# Reshaping a nanobody against a DUF1569 protein

The surface this nanobody covered in the models combined a cluster of helix-borne histidines, patches of phenylalanine and leucine, and several neighbouring loops. It belongs to a DUF1569 domain-containing protein from Acidobacteriota.

Target: MKSLFNPADRESLSHRLAALEPDAQRQWGKMDPAQMLKHCSIALGDLLGDRSVKQAFLGKLITPLIRGQIFGEKPFRRNSPTDPIYVVSDLQDFEAERTRLATLIDRVVQRGAAKTEGRVHPFFGRLSGDQWGRLIYKHFDHHLRQFGV

Starting nanobody: DVQLVESGGGLVQPGGSLRLSCAYSGSTSNIGEMDWYRQAPGKERELVAGIARIVGLKADSTNYADSVKGRFTISRDSAKNTVYLQMNSLKPEDTAVYYCNAIRLLDIDFFRYWGQGTQVTVSS

Computed backbone of the complex, before any changes:
Amino acid sequence: MKSLFNPADRESLSHRLAALEPDAQRQWGKMDPAQMLKHCSIALGDLLGDRSVKQAFLGKLITPLIRGQIFGEKPFRRNSPTDPIYVVSDLQDFEAERTRLATLIDRVVQRGAAKTEGRVHPFFGRLSGDQWGRLIYKHFDHHLRQFGV
Amino acid sequence: DVQLVESGGGLVQPGGSLRLSCAYSGSTSNIGEMDWYRQAPGKERELVAGIARIVGLKADSTNYADSVKGRFTISRDSAKNTVYLQMNSLKPEDTAVYYCNAIRLLDIDFFRYWGQGTQVTVSS
Repeated sequence: MKSLFNPADRESLSHRLAALEPDAQRQWGKMDPAQMLKHCSIALGDLLGDRSVKQAFLGKLITPLIRGQIFGEKPFRRNSPTDPIYVVSDLQDFEAERTRLATLIDRVVQRGAAKTEGRVHPFFGRLSGDQWGRLIYKHFDHHLRQFGV
Repeated sequence: DVQLVESGGGLVQPGGSLRLSCAYSGSTSNIGEMDWYRQAPGKERELVAGIARIVGLKADSTNYADSVKGRFTISRDSAKNTVYLQMNSLKPEDTAVYYCNAIRLLDIDFFRYWGQGTQVTVSS
């Protein structure tokens, strides 16, 4: 089972993130690479407690039904039709976003699974440290594959 | 982008009624949930009512804060891209800015959008 809290898996993600180019060809969706990086940073900021987080009502309804899919070994399925567009206008934004995401990843890893235990995901609710590690890995893996890395 | 515009707020006496509207536009595919929140001065924003559609179920699911059950009704008109909050038997403690909120599900991600808010004041 892959997890951000496994050193080898974290190292693999770091190498893939370093290989991402600002003009990488997206395989699906509408985000460009800088928008994807910012999106991932927002998700980690929520975990780190930078913002108040409450679980969405729809999340309470459907998470019990899909828990195995979310935290299982299978990569997330490709799904592509329309993304929210956060417009990122130049190369400088890409490098800044890559650095910010790398910093946030380091902070989450430094805290470790024990310190993430019981924190609330804005859609899936309260997660164990192990579930957080698996979810974060699968989320990054999905978006890195979105850009061929 | 999803844009949300609330309307229908105002000044009303205790026991009165108001109907809030939230028109949503833009990239509105895959909106799975619409909510009303409220925020009184000096307090945290709190959920008032929510309405959600699960693809495998034919009817919308609704959720209400205990303080408004039996008095407020959330509904939606998908043909008009609008969500409503019917507020009856209003009390001074219902005074707040009311915000519309949408949850959009795309790919493996979810996105939350907020309107600008509409003031509701219940005062004698």

All structures and outcomes here were computed, so experiments might tell a different story. Numbering runs sequentially along each chain, with no antibody scheme. Replacements are always in the nanobody, and each variant was compared with the parent sequence, the best design up to that point.

## S27I, D109S and F110E

In CDR3, D109 hydrogen-bonded to target H39, H139 and H143, while F110 lay against target H121, P122 and F123. S27, in CDR1, had no lasting contact.

What these replacements did to predicted binding was weaken it sharply. No reliable pose emerged. Serine is shorter than aspartate and uncharged, and glutamate puts charge on a greasy patch, so either could have contributed.

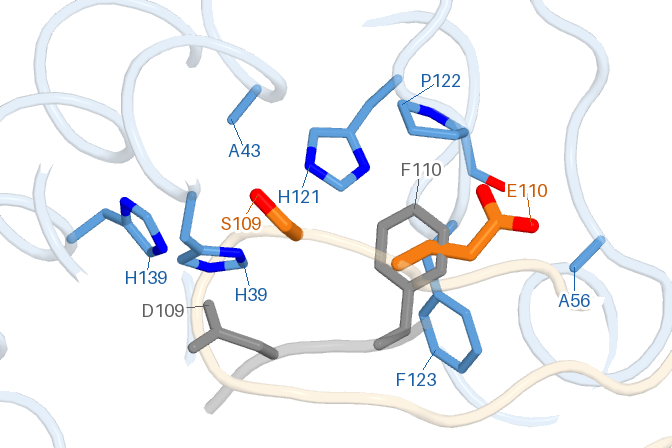
D109S and F110E laid onto the earlier pose near target H39, H139 and F123, with old side chains gray, new ones orange and target residues blue. In every panel, a dashed line is a polar contact in that particular model; the text counts only contacts that most of the models share.

## D107G, F111I and R112Y

CDR3's D107 hydrogen-bonded to target W28, H142 and the N79 backbone. F111 rested on target H39, and R112 grazed target K54 and A56.

The computed verdict was a large loss, and the complex could not be placed with confidence. Glycine has no side chain to accept hydrogen bonds, a plausible cause, though F111's ring disappeared too.

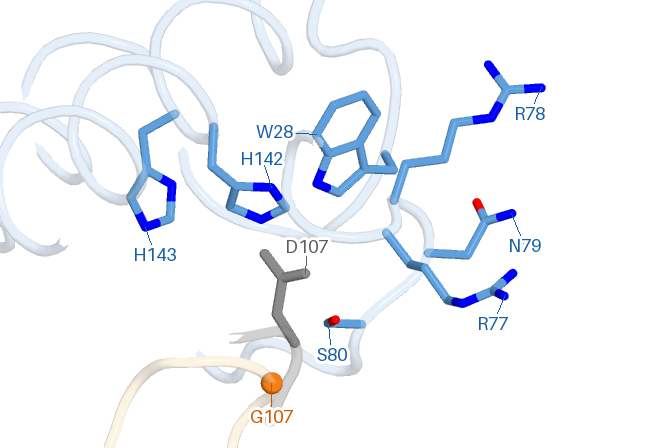
D107G beside target W28, N79 and H142.

## R53T and L106V

R53, in CDR2, only brushed target L58, while L106, in CDR3, leaned on target T82.

This pair outperformed the parent in the prediction and was carried forward. T53 still only brushed L58, V106 had no persistent partner, and D107 stopped packing against target N79. The contacts do not explain the gain.

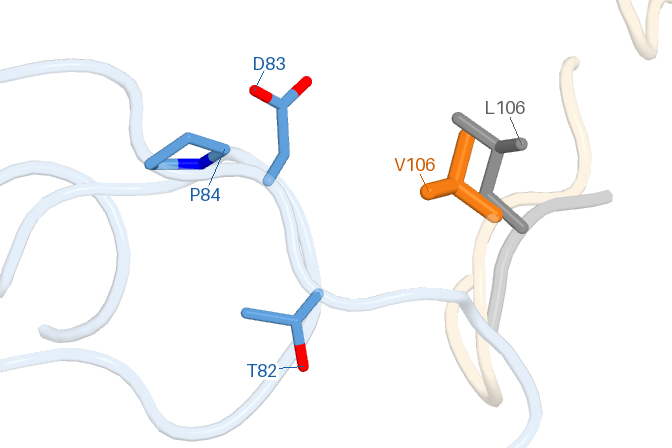
L106V near target T82, D83 and P84.

## N30G, I108V and F110E

CDR1's N30 had no regular partner. I108 sat against target F76, H139 and H142, and F110 now rested on target F123.

Built into the parent, these replacements loosened modelled binding. G30 stayed uninvolved, V108 kept F76 and H142 but lost H139, and E110 still touched F123. A carboxylate is probably a poor substitute for a ring there, although this variant could not separate the effects.

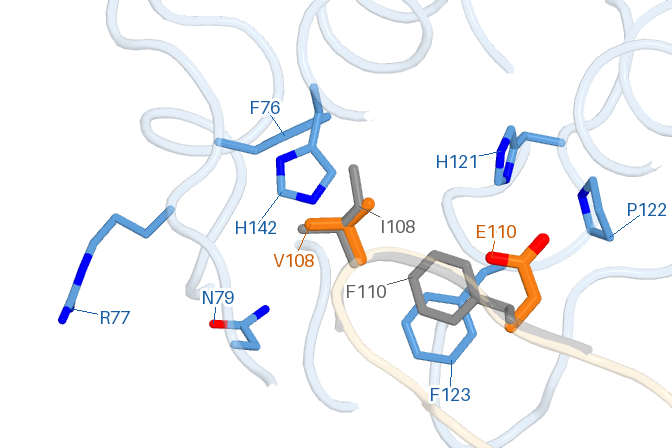
I108V and F110E with target F76, H142 and F123.

## I103L, I108V and R112F

Within CDR3, I103 skimmed target A56, I108 met target F76, H139 and H142, and R112 lightly touched target K54, A56 and P122.

The trio strengthened predicted binding and became the parent sequence. L103 reached target L58 and F123, F112 settled on A56 and P122, and V108 again kept F76 and H142. Better coverage of nonpolar surface is the likely reason. Having appeared in both a loss and a gain, valine at 108 seemed at least tolerable.

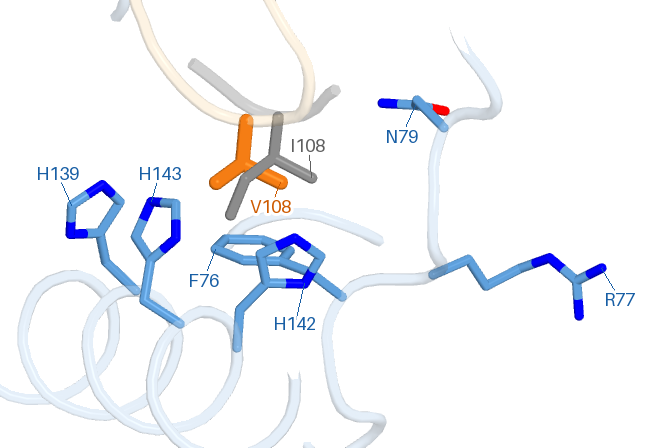
I108V among target F76, H139 and H142.

## S27I and D109V

S27 now grazed target Y86, and D109 retained its hydrogen bonds to target H39, H139 and H143.

My read from the model was a steep drop in affinity. There was no convincing pose. Valine cannot hydrogen-bond through its side chain, which points to position 109, but S27I had accompanied both changes there.

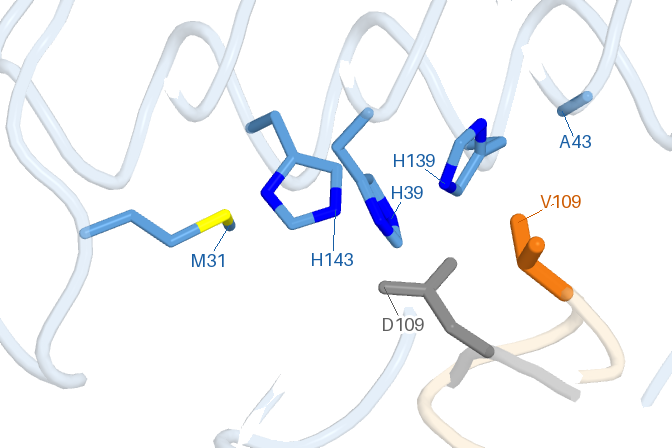
D109V facing target H39, H139 and H143.

## D109T and F110Y

D109 bridged the same histidines, while F110 in this parent lay against target H121, F123 and F124.

The effect on computed binding was to weaken it greatly, leaving no dependable pose. This time S27 was untouched, strengthening the case against changing D109. A neutral hydroxyl probably cannot replace a carboxylate shared among histidines.

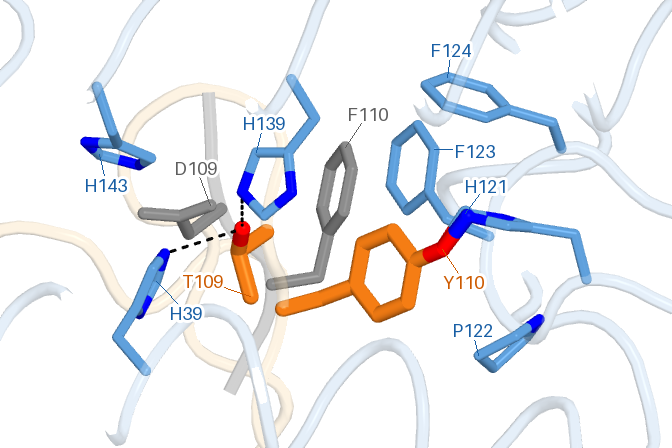
D109T and F110Y near target H39, H139, H143 and F123.

## N30K, F110W and F111D

N30 lacked a stable contact, F110 occupied the patch around target F123, and F111 covered target H39.

The prediction called this a heavy loss. K30 found no partner, W110 kept target F123 and F124 but lost H121, and D111 hardly reached H39. Nanobody I54 gained contact with target I62. Uncovering H39 and fitting a bulkier ring at 110 may both have cost something.

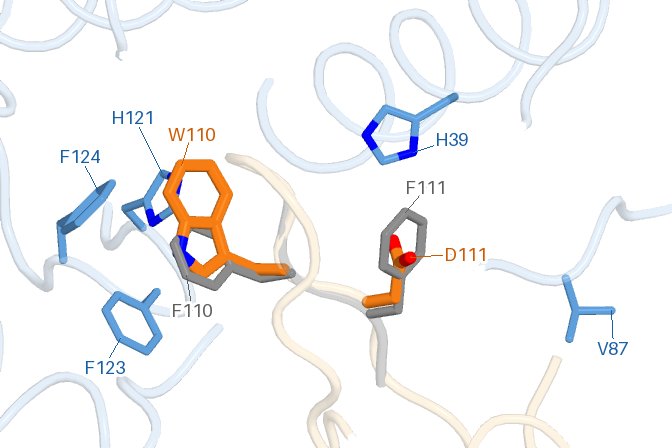
F110W and F111D with target H39, H121, F123 and F124.

## S29M and F110Y

CDR1's S29 brushed target D83 and P84, while F110 met target H121, F123 and F124.

The variant underperformed the parent in the model. M29 made no lasting contact. Y110 hydrogen-bonded to H121 and touched target P122 and F123, but left F124, so the new bond may not have repaid the altered fit. The milder loss here also suggested that D109T drove much of the damage when paired with F110Y.

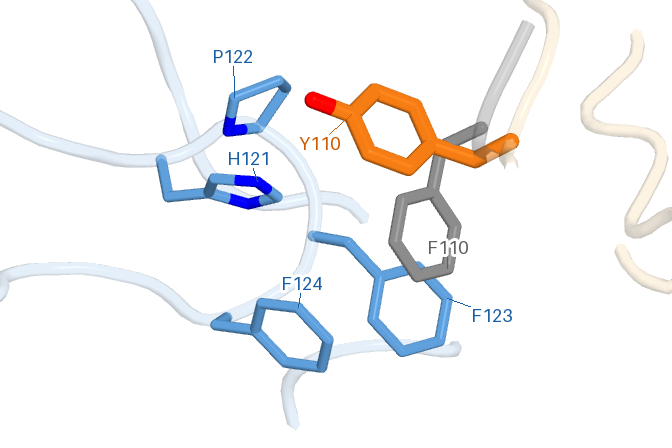
F110Y against target H121, P122, F123 and F124.

## L103M and F110G

L103 lay on target L58, and it shared target F123 with F110.

Introduced together, these replacements severely loosened predicted binding, and no trustworthy pose remained. Glycine removes the ring and makes the loop more flexible, probably a greater disturbance than exchanging leucine for methionine.

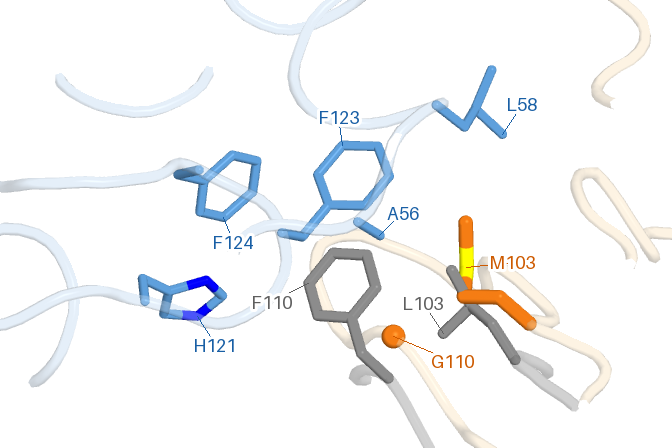
L103M and F110G around target L58 and F123.

## T53I, R104F and D107P

T53 skimmed target L58, and CDR3's R104 grazed target P84, I85 and Y86. D107 hydrogen-bonded to target W28, H142 and N79.

This set weakened modelled binding considerably. I53 had no steady partner, F104 rested on P84, and P107 touched N79 without any of aspartate's hydrogen bonds. Nanobody F110 traded target F124 for P122, and A52 lost L58. Proline lacks both a carboxylate and a backbone NH, making it the likeliest cause.

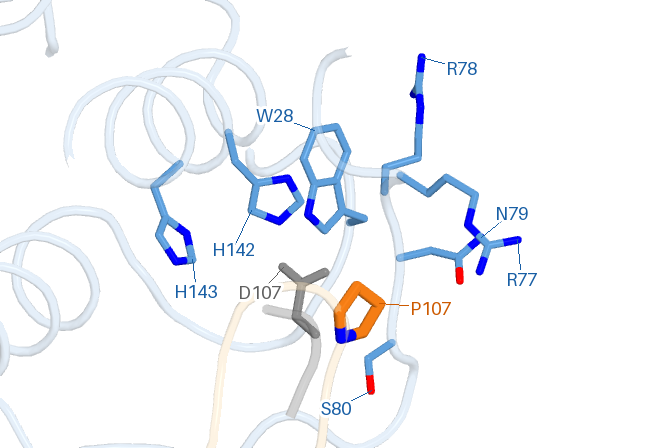
D107P near target W28, N79 and H142.

## T53K, F110P and F111Y

T53 sat at the edge of target L58, F110 spanned target H121, F123 and F124, and F111 lay over target H39.

I read the prediction as a loss in affinity. K53 remained marginal, P110 kept only F123, and nanobody L105 lost L58. Y111 hydrogen-bonded to H39 and reached target V87, but any benefit was apparently outweighed, perhaps by the thinner hydrophobic contact.

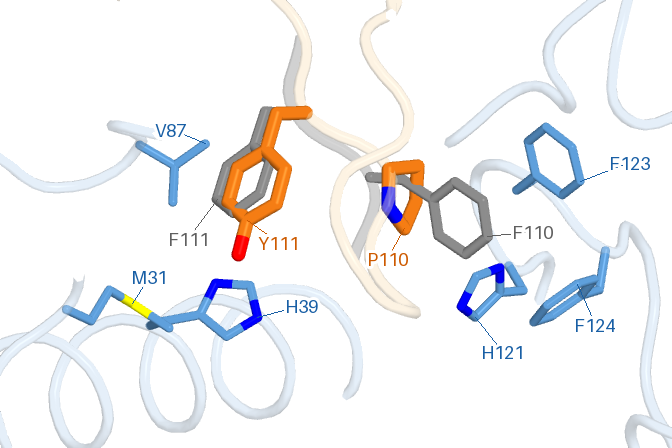
F110P and F111Y with target H39, V87 and F123.

## N30F, L103W and F111I

N30 had no consistent partner, L103 touched target L58 and F123, and F111 contacted target H39.

These replacements cut expected binding drastically, with no credible pose. Tryptophan may have crowded the space leucine filled, and isoleucine lacks a flat face to lay against histidine.

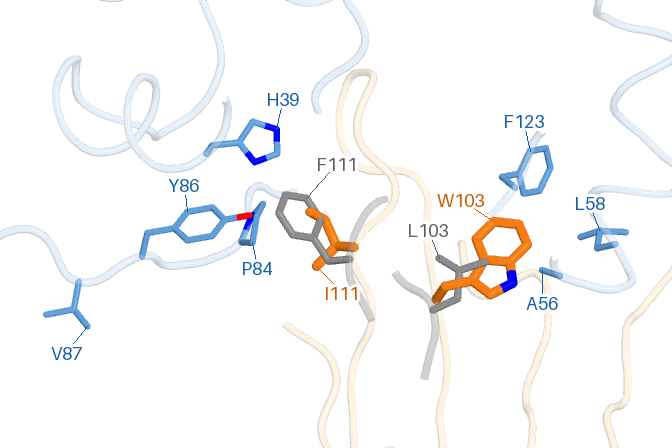
L103W and F111I near target L58, F123 and H39.

## G32T and F110E

CDR1's G32 barely reached target L58, while F110 nestled against target H121, F123 and F124.

The model's call was a loss. T32 now pressed on L58, but nanobody E33, L103 and L105 all stopped packing there, suggesting that the added side chain displaced them. E110 hydrogen-bonded to H121 and kept F123 while losing F124, and nanobody V106 picked up target D83 and P84.

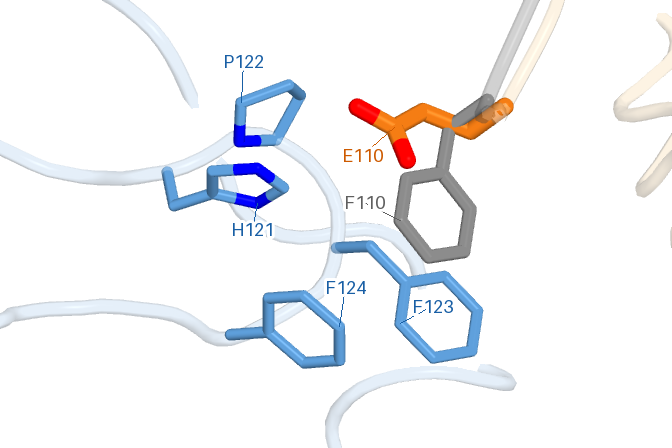
F110E beside target H121, F123 and F124.

## N30M, G32N and L105M

N30 had no regular contact, G32 bordered target L58, and CDR3's L105 bridged target L58 and F123.

In the computed comparison, the variant fell behind the parent. M30 stayed uninvolved, N32 contacted L58, and M105 kept only F123. Nanobody D107 also lost its hydrogen bond to the target N79 backbone. Again, a side chain at 32 may have disturbed the neighbouring loop.

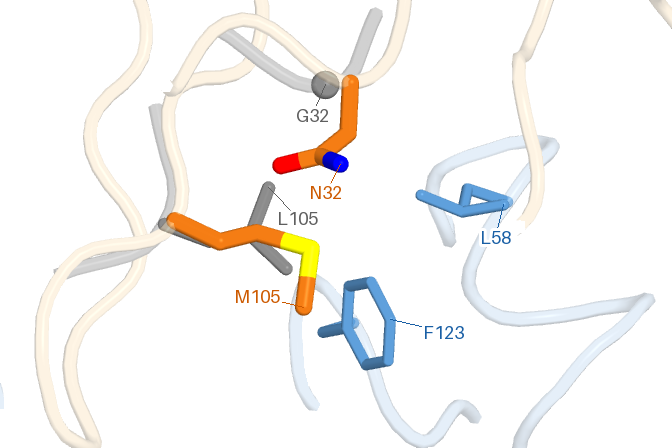
G32N and L105M with target L58 and F123.

## S27N, L105P and F111N

S27 lightly touched target Y86, L105 met target L58 and F123, and F111 covered target H39.

Placed in the parent, these replacements markedly loosened predicted binding. N27 gained a hydrogen bond to target D83, but neither P105 nor N111 held a contact. A peripheral bond probably could not offset the lost CDR3 packing.

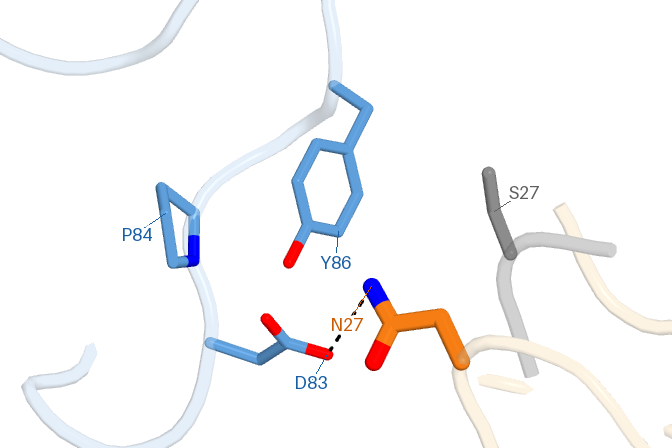
S27N near target D83, P84 and Y86.

## What this target wants from a binder

The best design carried R53T, I103L, L106V, I108V and R112F. Its predicted binding was far better than the starting nanobody's, with moderate confidence in the interface.

Final sequence: DVQLVESGGGLVQPGGSLRLSCAYSGSTSNIGEMDWYRQAPGKERELVAGIATIVGLKADSTNYADSVKGRFTISRDSAKNTVYLQMNSLKPEDTAVYYCNALRLVDVDFFFYWGQGTQVTVSS

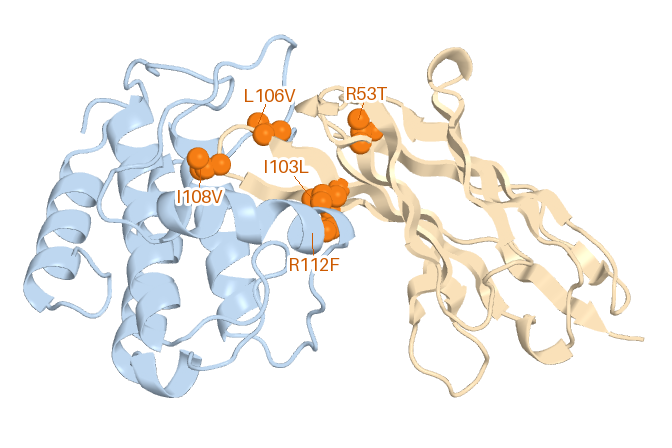
The whole final complex, with the target pale blue, the nanobody pale orange and side chains that differ from the start as orange spheres.

Because replacements always came in groups, preferences at single positions are inferences. The predictions favored a CDR3 with aspartate at 107, facing target W28, N79 and H142, and at 109, facing target H39, H139 and H143. Every variant that replaced either suffered a large predicted loss.

Around those aspartates, the models favored nonpolar side chains: leucines at 103 and 105 across target L58 and F123, valine or isoleucine at 108 against target F76, and phenylalanines at 110, 111 and 112 on target F123, H39 and P122, respectively. Outside CDR3, nanobody E33 hydrogen-bonded to the backbone of target F57 and L58, with A52, S61 and N63 also packing against F57.

The predictions argued against trading F110 or F111 for other shapes or charges, putting prolines at CDR3 contact positions, and enlarging G32. New hydrogen bonds did not rescue any variant that gave up existing packing.